The most distinctive feature of this site is a tyrosine on a target helix, its ring ringed by small nonpolar residues, with arginines and a glutamate close by. The target is a RelE/ParE family toxin from a bacterial toxin-antitoxin system, found in Isosphaeraceae. The binder is an antibody Fv, with a heavy chain (HC) and a light chain (LC).

Target sequence: MKYRVVVTARARADAVEAFRWMFERSPDAAARWYVGLEKAIAALAETPMRHPVAEEESEHLGIPLRQMLYGRRRGVHRILFSIEHDVVTLHFIRHGAQGPIEH

Starting binder, HC then LC: VH: QVQLVESGAEVKKPGSSVKVSCKASGGIISDLDISWVRQAPGQGPEWMGGIVPSEGTAKYAPKFQGRVTITADDFAGTVYMELSSLRSEDTAMYYCAKLEHSTLNSYLDVWGKGTTVTVSS VL: QSVLTQPPSVSAAPGQKVTISCSGSSSIMRVIHISWYQQLPGTAPKLLIYDNNQRPSGIPDRFSGSKSGTSATLGITGLQTGDEADYYCGTRDMSIEYGQVFGGGTKLTVL

Predicted starting complex, target first:
């Protein structure tokens, strides 16, 4: 079954903000990161349920959210998304060291 | 299927303001992300700004920041672009266009027919 | 952000093939998706290609797009006199939300 992947305005802004921060330091690293992110998001069209529930964020926001980890070690980002019917919706892209979504 | 139409052509004096409207047919404009793009004679398109209804906030190109205001009236089904402190360089064709998103990228998939703003002294 | 560069003009005979290039810095060209717009004389721009190589409904397959390295290419085969127009590449502006940047345009003459 193929899912339709939708990206919210907030998630798009998160991606660009992370890209801009990396671009200032290394344009090549930023480019590789962004290209890989697009591929990772597109891959959510296949078996998005394999990614674990983000329990704390789901409870805080009242929405059943899952997370996909993208990147390595200190550069890991958490892609927070929901699944409803045949649609995957990306809500946030957060750096792995960030605390819980704001209260 | 969605079509966009701008308000009619205008002739303005330097230092004044112009307010152009954009309406949709075949769809509801409050569901659309709308950009404003201008094109001076003999030149290519230039993005001025846009508005996303879900956010209610407009964003502007730095060149136009402080001179352009983009607003939406959901009741009237209309998006407006107002450009102030007009100069002769603002003489151009002005378009509203629908911004469409594809994952992390975007493009202008439907353009209005455009309206001319002429600034003459 | 990036400047998109296009040749100012190209020409070819009816029935032939032409390509129009769009180039920019390698760091930006790797991350952006290119769109192409056709502007017939006296008309508004019209989307021909999005996401580098996708055609909207109603665009014939003799229009094609590709992107490789620092360059994107619009290909037009079976040229018709009605293809005589200005062609612009465009992409999102990575520096501002909802922003768009365009190339300087290429005038296609069908001789």
């Amino acid at each position: 079954m193929k899912y339709r992947v939708v990206v919210t305005a907030r998630a798009r802004a998160d991606a660009v903000e992370a890209f801009r921060w990396m671009f200032e330091r290394s344009p090549d690293a930023a480019a590789r990161w962004y290209v890989g992110l697009e591929k990772a998001i597109a891959a959510l069209a296949e078996t998005p349920m394999r990614h674990p529930v983000a329990e704390e964020e789901s409870e805080h926001l009242g929405i059943p959210l899952r997370q996909m980890l993208y990147g390595r070690r200190r550069g890991v980002h958490r892609i927070l998304f929901s699944i409803e019917h045949d649609v995957v919706t990306l809500h946030f892209i957060r750096h792995g060291a960030q605390g819980p979504i704001e209260h | 299927q969605v079509q966009l139409v701008e308000s009619g052509a205008e002739v303005k004096k330097p230092g004044s303001s112009v307010k152009v409207s954009c309406k949709a047919s075949g769809g509801i404009i409050s569901d659309l992300d709308i950009s404003w793009v201008r094109q001076a004679p003999g030149q290519g398109p230039e993005w001025m700004g846009g508005i996303v209804p879900s956010e209610g906030t407009a964003k502007y190109a730095p060149k136009f920041q402080g001179r352009v205001t983009i607003t939406a009236d959901d009741f009237a089904g209309t998006v407006y672009m107002e450009l102030s402190s007009l100069r002769s360089e603002d003489t151009a064709m002005y378009y509203c266009a629908k911004l469409e998103h594809s994952t992390l990228n975007s493009y202008l998939d439907v353009w209005g027919k455009g309206t001319t703003v002429t600034v003459s002294s | 952000q990036s400047v998109l560069t296009q040749p100012p003009s190209v020409s070819a005979a009816p029935g032939q093939k032409v390509t129009i290039s769009c180039s920019g810095s390698s760091s930006i060209m790797r991350v952006i998706h290119i769109s192409w717009y056709q502007q017939l004389p006296g008309t508004a721009p019209k989307l021909l290609i999005y996401d580098n190589n996708q055609r909207p409904s109603g665009i014939p397959d003799r229009f094609s797009g590709s992107k490789s390295g620092t360059s994107a290419t619009l290909g037009i085969t079976g040229l018709q006199t009605g293809d005589e127009a200005d062609y612009y590449c465009g992409t999102r502006d990575m520096s501002i939300e909802y922003g768009q940047v365009f190339g300087g345009g290429t005038k296609l003459t069908v001789l």

Numbering runs sequentially along each chain and does not follow an antibody scheme. The tyrosine is target Tyr34. In the starting model it was covered by HC Leu104, LC Val31 and LC Met94, while HC Leu104 also reached target Arg12, Ala15, Leu37, Glu38 and Ile41. Every structure and every effect on binding described here was computed by scoring interfaces with a structure prediction model; nothing was measured.

## Round 1: HC 105, LC 33 and LC 94

The replacements were HC Asn105Lys, LC His33Lys and LC Met94Tyr. In the parent, HC Asn105 in CDR-H3 and LC His33 in CDR-L1 each hydrogen-bonded to target Glu38, and LC Met94 in CDR-L3 lay against Phe19 and Tyr34. The predicted change in binding was a large decrease, so the parent stayed. The model could not place the new side chains reliably, so no contact explains the loss, and the three replacements cannot be separated.

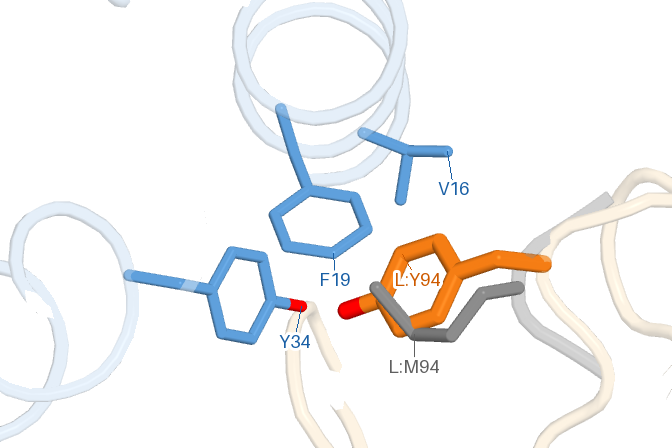
LC Met94Tyr laid onto the parent's pose, with the old side chain in gray, the new one in orange and target Val16, Phe19 and Tyr34 in blue. Throughout, dashed lines are the polar contacts of just the one model drawn; the text follows the consensus of the predictions, so the two can differ.

## Round 2: HC 55 and HC 104

HC Glu55Pro and HC Leu104Ile came next. Glu55, in CDR-H2, touched target Ala9; Leu104, in CDR-H3, was the broad central contact described above. With both applied, binding was predicted to go down by a large margin, and the parent was retained. Pro55 had no steady contact. Ile104 still met Tyr34, Leu37 and Glu38, and its backbone hydrogen-bonded to Tyr34, but it lost Arg12, Ala15 and Ile41. Isoleucine's branched shape probably filled this site less well than leucine's.

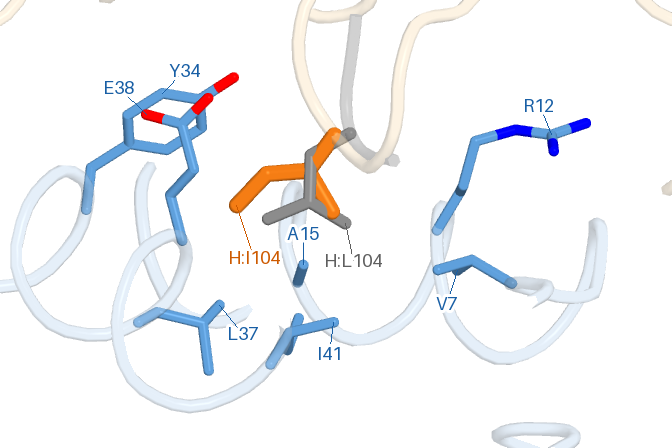
HC Leu104Ile with target Val7, Arg12, Ala15, Tyr34, Leu37, Glu38 and Ile41.

## Round 3: HC 28, HC 103 and LC 94

This round combined HC Ile28Thr, HC Thr103Gly and LC Met94Pro. HC Ile28 in CDR-H1 had no steady contact, HC Thr103 in CDR-H3 touched target Ile41, and LC Met94 lay on Phe19 and Tyr34. The variant's affinity was estimated to be close to the parent's, and it was not carried forward. Gly103 only grazed Val7 and Arg12, and Pro94 kept Phe19 but lost Tyr34. LC Glu97 gained a contact with Val16, which may have offset part of that loss.

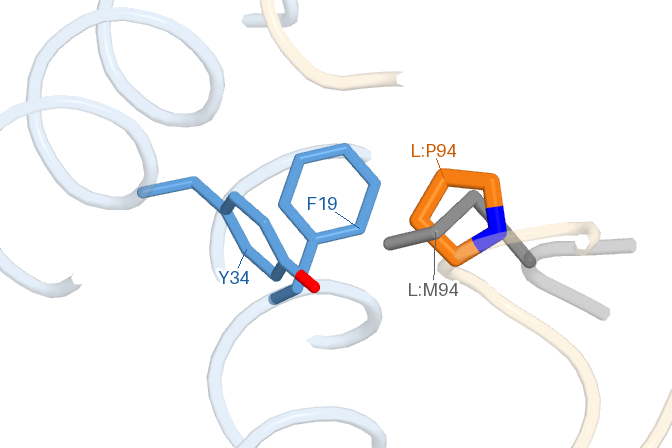
LC Met94Pro with target Phe19 and Tyr34.

## Round 4: HC 101, LC 94 and LC 100

The replacements were HC His101Leu, LC Met94Pro and LC Gln100Arg. HC His101 in CDR-H3 sat against target Arg12, Met94 covered Phe19 and Tyr34, and LC Gln100 in CDR-L3 touched nothing steadily. The binder's predicted grip was greatly loosened, and the parent stood. Leu101 still lay against Arg12, Pro94 again kept only Phe19, and Arg100 found no partner. HC Leu104 lost its contact with Arg12. These modest shifts do not account for so large a drop.

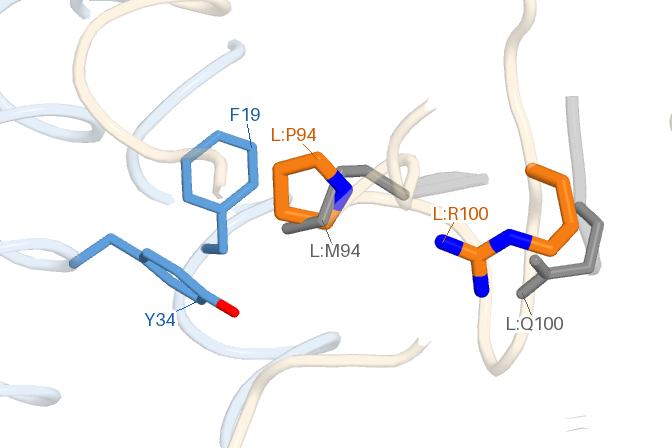
LC Met94Pro and LC Gln100Arg with target Phe19 and Tyr34.

## Round 5: LC 31 and LC 92

Here LC Val31Ile was paired with LC Arg92Ser. Val31, in CDR-L1, nestled against target Phe19, Ala31 and Tyr34; Arg92, in CDR-L3, made marginal contact with Val16 and Tyr34. Contact with the target was expected to weaken, and the parent was kept. Ile31 held Phe19 and Tyr34 but lost Ala31, while Ser92 touched nothing steadily. The shorter serine probably could not reach the target, though the pair leaves the blame undivided.

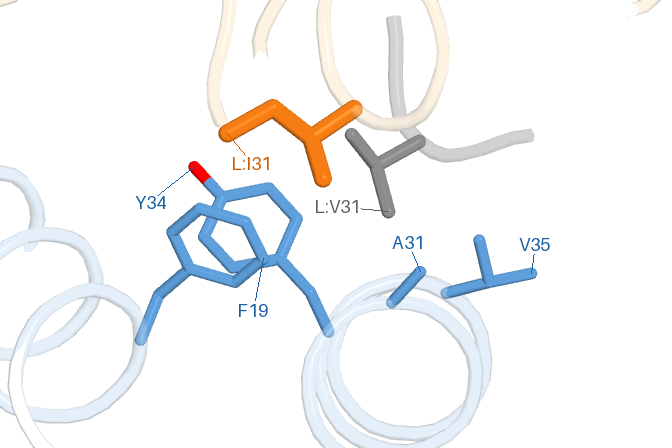
LC Val31Ile with target Phe19, Ala31, Tyr34 and Val35.

## Round 6: HC 105, LC 27 and LC 28

HC Asn105Glu, LC Ser27Asp and LC Ile28Leu were made together. HC Asn105 hydrogen-bonded to target Glu38, and in CDR-L1 Ser27 touched Pro27 and Ile28 touched Phe23. The predicted change in binding was essentially none, and the parent remained in place. Glu105 now faced Glu38, an unfavorable pairing of like charges; Asp27 kept Pro27, and Leu28 lost steady contact. The near-neutral result suggests that this edge of the interface contributes little.

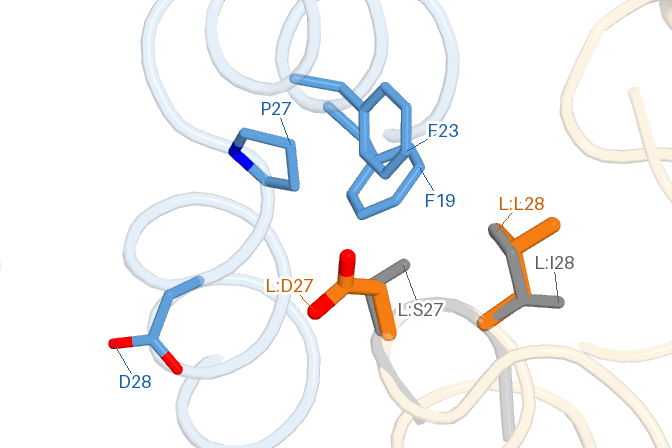
LC Ser27Asp and LC Ile28Leu with target Phe19, Phe23, Pro27 and Asp28.

## Round 7: HC 104, LC 27 and LC 28

The set was HC Leu104Phe, LC Ser27Gly and LC Ile28Val. Leu104 held the center of the site, while Ser27 and Ile28 touched target Pro27 and Phe23. With these applied, binding was predicted to go down, and the parent was not displaced. Phe104 kept every leucine contact and added Val7. Gly27 merely grazed Phe19 and Phe23, and Val28 lost its hold. LC His33 gained contact with Glu38, and the backbone of LC Met94 hydrogen-bonded to Arg20. Contact lists alone do not explain the loss; the bulkier ring may have fitted poorly.

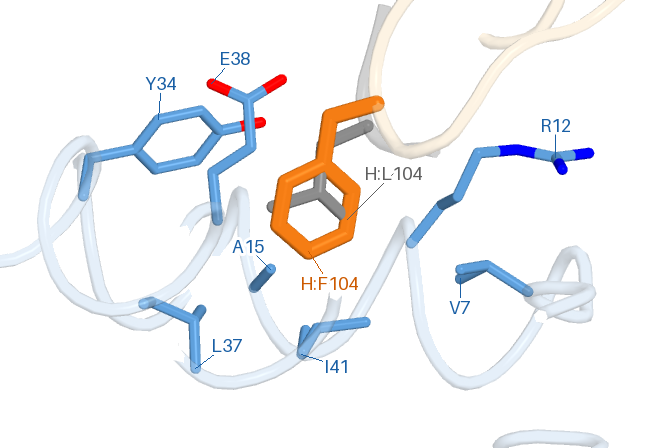
HC Leu104Phe with target Val7, Arg12, Ala15, Tyr34, Leu37, Glu38 and Ile41.

## Round 8: HC 55 and HC 103

This round joined HC Glu55Tyr to HC Thr103Gln. Glu55 touched only target Ala9, and Thr103 touched Ile41. The variant's affinity was estimated to be higher than the parent's, and it became the new parent. Tyr55 spread over Ala9, Arg10 and Ala13, whereas Gln103 made only marginal contacts with Val5, Val7, Arg12 and Ile41. HC Leu104 lost Glu38. The larger aromatic surface at 55 probably helped, although the two replacements were not tested apart.

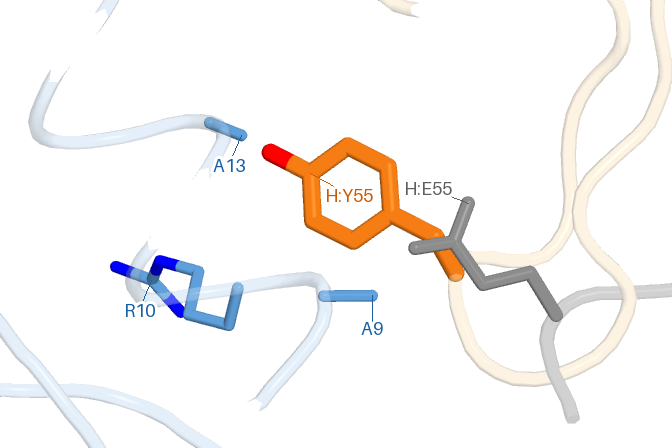
HC Glu55Tyr with target Ala9, Arg10 and Ala13.

## Round 9: HC 52, HC 104 and LC 96

HC Val52Ser, HC Leu104Ile and LC Ile96Leu were tried on the new parent. Val52 in CDR-H2 skimmed target Ala9, Leu104 lay on Arg12, Ala15, Tyr34, Leu37 and Ile41, and LC Ile96 in CDR-L3 skimmed Arg20. The predicted grip was loosened severely, and the parent was unchanged. Ser52 lost Ala9, and Leu96 shifted to a slight touch on Val16. Ile104 gained Val7, Glu38 and a backbone hydrogen bond to Tyr34 but again lost Ala15, along with Leu37. HC Asn105 hydrogen-bonded to Glu38, while HC Tyr55 lost Arg10. As before, isoleucine's shape probably suited the center less well.

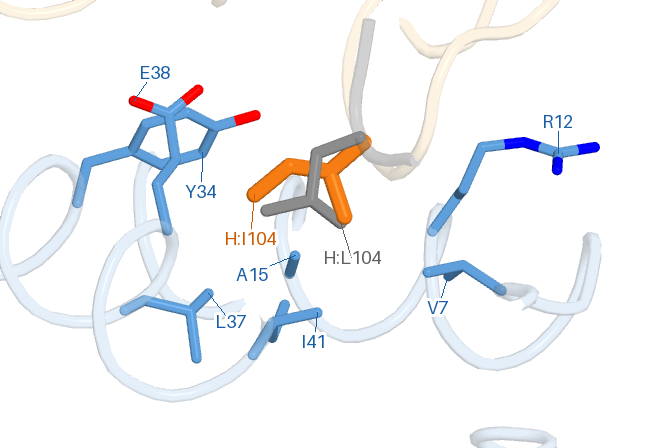
HC Leu104Ile on the new parent, with target Val7, Arg12, Ala15, Tyr34, Leu37, Glu38 and Ile41.

## Round 10: HC 55, LC 95 and LC 100

The replacements were HC Tyr55Leu, LC Ser95Arg and LC Gln100Tyr. Tyr55 covered target Ala9, Arg10 and Ala13; the backbone of LC Ser95, in CDR-L3, hydrogen-bonded to Arg20; Gln100 had no steady contact. Contact with the target was expected to strengthen, and this variant became the parent. Leu55 kept Ala9 and Arg10 but gave up Ala13, Arg95 kept the backbone bond, and Tyr100 touched nothing steadily. The HC Gln103 backbone hydrogen-bonded to Arg12, and LC Ile28 reached Phe19, but LC Glu97 now sat near the like-charged Glu17. No single replacement can claim the gain.

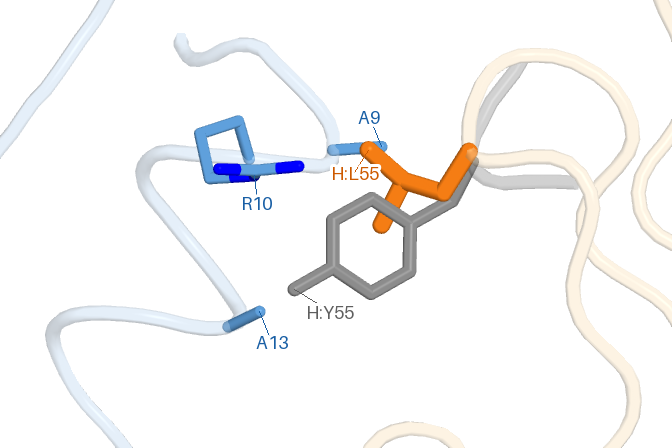
HC Tyr55Leu with target Ala9, Arg10 and Ala13.

## Round 11: HC 101, LC 92 and LC 95

HC His101Leu, LC Arg92Pro and LC Arg95Ser were combined. In this parent His101 hydrogen-bonded to target Arg12 and lay against it, Arg92 hydrogen-bonded to Tyr34, and the Arg95 backbone bonded to Arg20. The predicted change in binding was a decrease, and the parent held. Leu101 touched Ala9 and Arg12, Pro92 found nothing steady, and Ser95 only brushed Arg20. HC Leu104 exchanged Ala15 for Glu38. Losing polar side chains that could hydrogen-bond probably contributed.

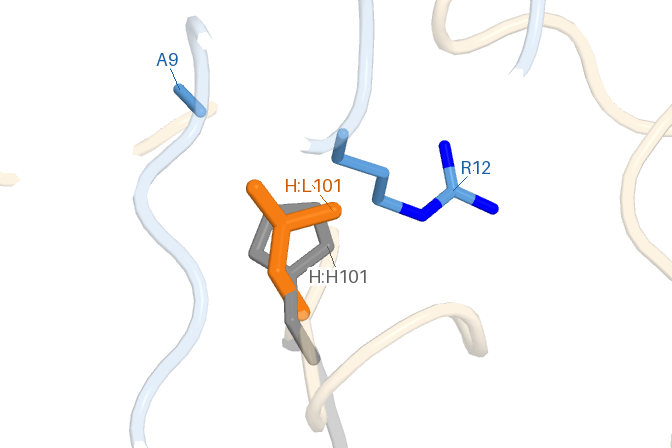
HC His101Leu with target Ala9 and Arg12.

## Round 12: HC 52, LC 92 and LC 97

This set was HC Val52Tyr, LC Arg92Leu and LC Glu97Tyr. Val52 skimmed target Ala9, Arg92 hydrogen-bonded to Tyr34, and Glu97, in CDR-L3, touched Ala13 while sitting near Glu17. If all three were applied, binding was predicted to go down; the parent was kept. Tyr97 hydrogen-bonded to the backbones of Ala9 and Ala13 and covered Arg12, Ala13 and Val16. Tyr52 and Leu92, however, had no steady contacts. HC Gln103 gained a hydrogen bond to the Val5 backbone, but HC Leu55 lost Arg10, HC Leu104 lost Leu37, and LC Tyr98 lost its bond to the Ala9 backbone. Nonpolar Leu92 could not replace arginine's hydrogen bond, one likely cost.

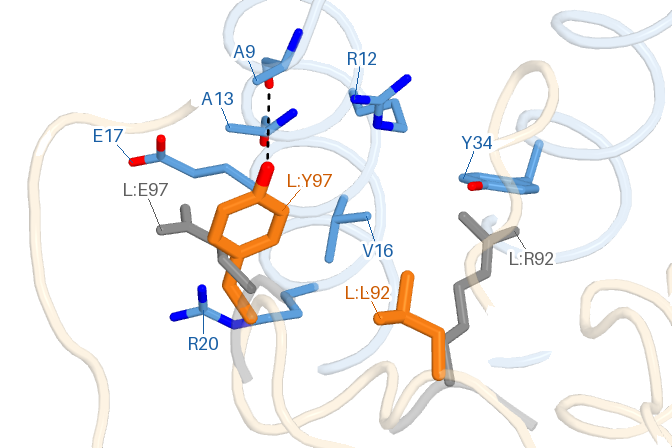
LC Glu97Tyr and LC Arg92Leu with target Ala9, Arg12, Ala13, Val16, Glu17, Arg20 and Tyr34.

## Round 13: HC 33 and HC 55

HC Asp33Gly was made with HC Leu55Val. Asp33, in CDR-H1, had no steady contact, and Leu55 lay on target Ala9 and Arg10. The variant's affinity was estimated to be lower than the parent's, which therefore stayed. Neither Gly33 nor Val55 made steady contact. LC Ile28 lost Phe19, LC Tyr98 lost the Ala9 backbone, and LC Glu97 moved away from Glu17. Valine was probably too short to reach the patch that leucine covered.

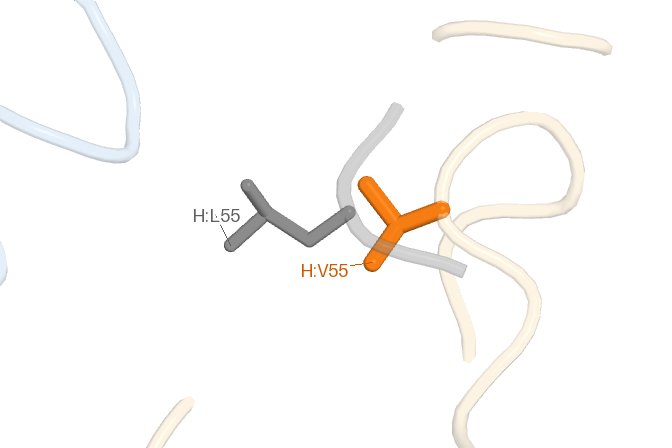
HC Leu55Val, with the old binder laid onto the new pose and no target residue close enough to be drawn.

## Round 14: HC 33, HC 55 and LC 97

The replacements were HC Asp33Tyr, HC Leu55Gln and LC Glu97Ile. Asp33 was again without a steady contact, Leu55 covered target Ala9 and Arg10, and Glu97 touched Ala13 near Glu17. The predicted grip was loosened by a wide margin, and the parent was retained. Tyr33 and Gln55 had no steady contacts, though Ile97 met Arg12 and Ala13. The backbone bonds from HC Gln103 to Arg12 and LC Arg95 to Arg20 disappeared, as did LC Ile28's contact with Phe19. Polar glutamine probably suited the nonpolar patch at Ala9 poorly.

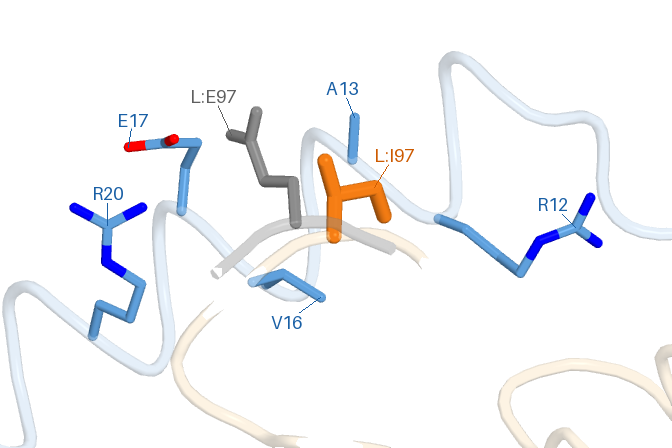
LC Glu97Ile with target Arg12, Ala13, Val16, Glu17 and Arg20.

## Round 15: HC 104 and LC 30

HC Leu104Tyr was paired with LC Arg30His. Leu104 lay on target Arg12, Ala15, Tyr34, Leu37 and Ile41; Arg30, in CDR-L1, formed a salt bridge with Asp28 and touched Ala31. Contact was expected to weaken drastically, and the parent was kept. Neither new side chain could be placed reliably, so the cause stays open. A larger, more polar residue in the nonpolar center is one plausible problem.

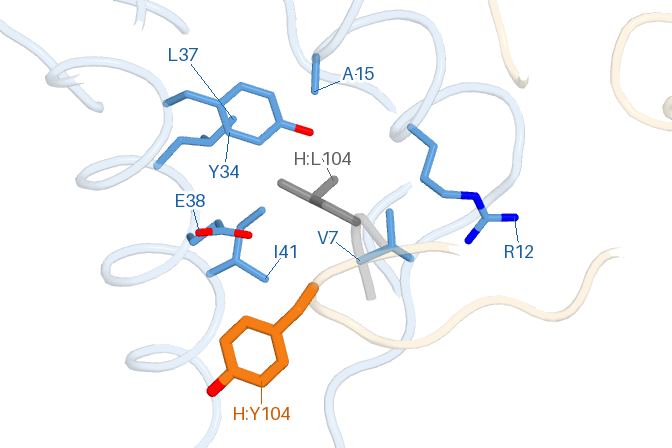
HC Leu104Tyr laid onto the parent's pose, with target Val7, Arg12, Ala15, Tyr34, Leu37, Glu38 and Ile41.

## Round 16: HC 105, LC 97 and LC 98

HC Asn105Arg, LC Glu97Phe and LC Tyr98Asp were introduced together. Asn105 grazed target Glu38, Glu97 touched Ala13 near Glu17, and Tyr98, in CDR-L3, lay on Ala9 and hydrogen-bonded to its backbone. The predicted change in binding was an increase, and the variant became the parent. Phe97 covered Ala9, Arg12 and Ala13, and Asp98 formed a salt bridge with Arg12. So did the unchanged HC Asp33. Arg105 still only grazed Glu38, while HC Gln103 gained Val5 and LC His33 gained contact with Glu38. HC Gln103's backbone bond to Arg12 and LC Ile28's contact with Phe19 were lost. Opposite charges meeting at Arg12 probably helped, but the replacements were not separated.

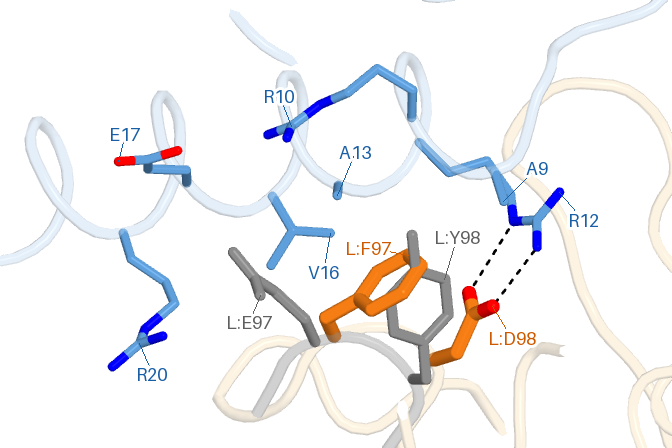
LC Glu97Phe and LC Tyr98Asp with target Ala9, Arg10, Arg12, Ala13, Val16, Glu17 and Arg20.

## Round 17: HC 54 and HC 104

The pair was HC Ser54Arg and HC Leu104Trp. Ser54, in CDR-H2, grazed target Ala9, and Leu104 still filled the center. With both applied, binding was predicted to go down steeply, and the parent stayed. Trp104 reached Val7, Arg12, Ala15, Glu38, Ile41 and Leu90 but lost Tyr34 and Leu37; Arg54 held nothing steadily. HC Gln103 hydrogen-bonded to the Val5 backbone and LC Ser27 touched Pro27, but HC Asp33 lost its salt bridge and HC Leu55 lost Ala9 and Arg10. Tryptophan's bulk probably disturbed the surrounding fit.

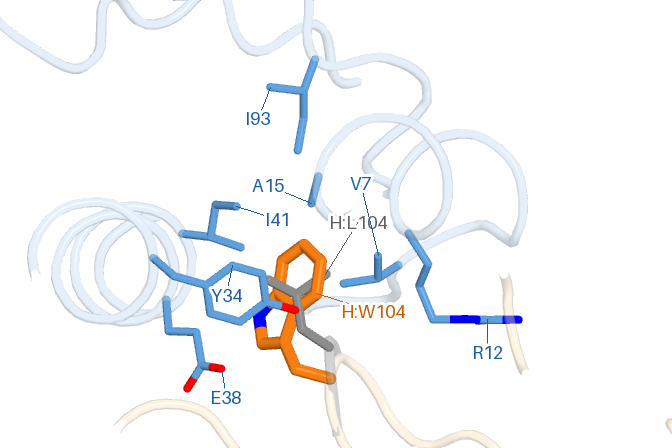
HC Leu104Trp with target Val7, Arg12, Ala15, Tyr34, Glu38, Ile41 and Ile93.

## What this target wants from a binder

The best design overall was the Round 16 variant, predicted to bind far better than the starting binder.

Final binder, HC then LC: VH: QVQLVESGAEVKKPGSSVKVSCKASGGIISDLDISWVRQAPGQGPEWMGGIVPSLGTAKYAPKFQGRVTITADDFAGTVYMELSSLRSEDTAMYYCAKLEHSQLRSYLDVWGKGTTVTVSS VL: QSVLTQPPSVSAAPGQKVTISCSGSSSIMRVIHISWYQQLPGTAPKLLIYDNNQRPSGIPDRFSGSKSGTSATLGITGLQTGDEADYYCGTRDMRIFDGYVFGGGTKLTVL

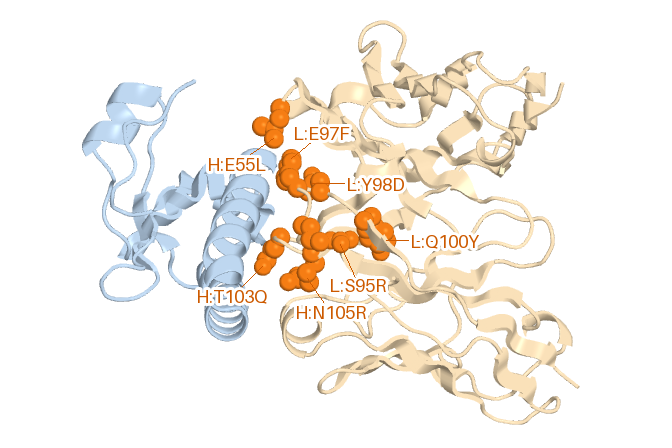
The whole final complex, with the target in pale blue, the binder in pale orange and the side chains that differ from the start as orange spheres.

The predictions favor leucine at HC 104, in the nonpolar center around target Tyr34. Isoleucine, phenylalanine, tyrosine and tryptophan all came with losses there, even where many contacts survived, so fit appears to matter more than the number of residues touched. Every one of those variants carried other replacements, however.

At HC 55, they favor a nonpolar or aromatic side chain long enough to cover target Ala9 and Arg10. Tyrosine and then leucine appeared in improved designs; proline, valine and glutamine lost steady contact in weaker ones.

Around target Arg12, acids at HC 33 and LC 98 and the histidine at HC 101 look worth keeping. At LC 97, phenylalanine appeared in the best design, whereas tyrosine and isoleucine came with losses, so removing the glutamate's like-charge clash with Glu17 is not enough by itself.

On the light chain, the predictions favor keeping Val31 and Met94 against Phe19 and Tyr34, and Arg92 for its hydrogen bond to Tyr34. Proline at 94 gave one neutral and one much weaker result, so that position is less settled. LC His33 suits Glu38, though its only replacement was tested in company.

HC 105 is harder to read: lysine, glutamate and arginine accompanied very different outcomes, so charge alone offers no rule there. The main things to avoid are crowding the center, putting short or polar side chains at HC 55, and giving up the polar partners of Arg12 and Tyr34.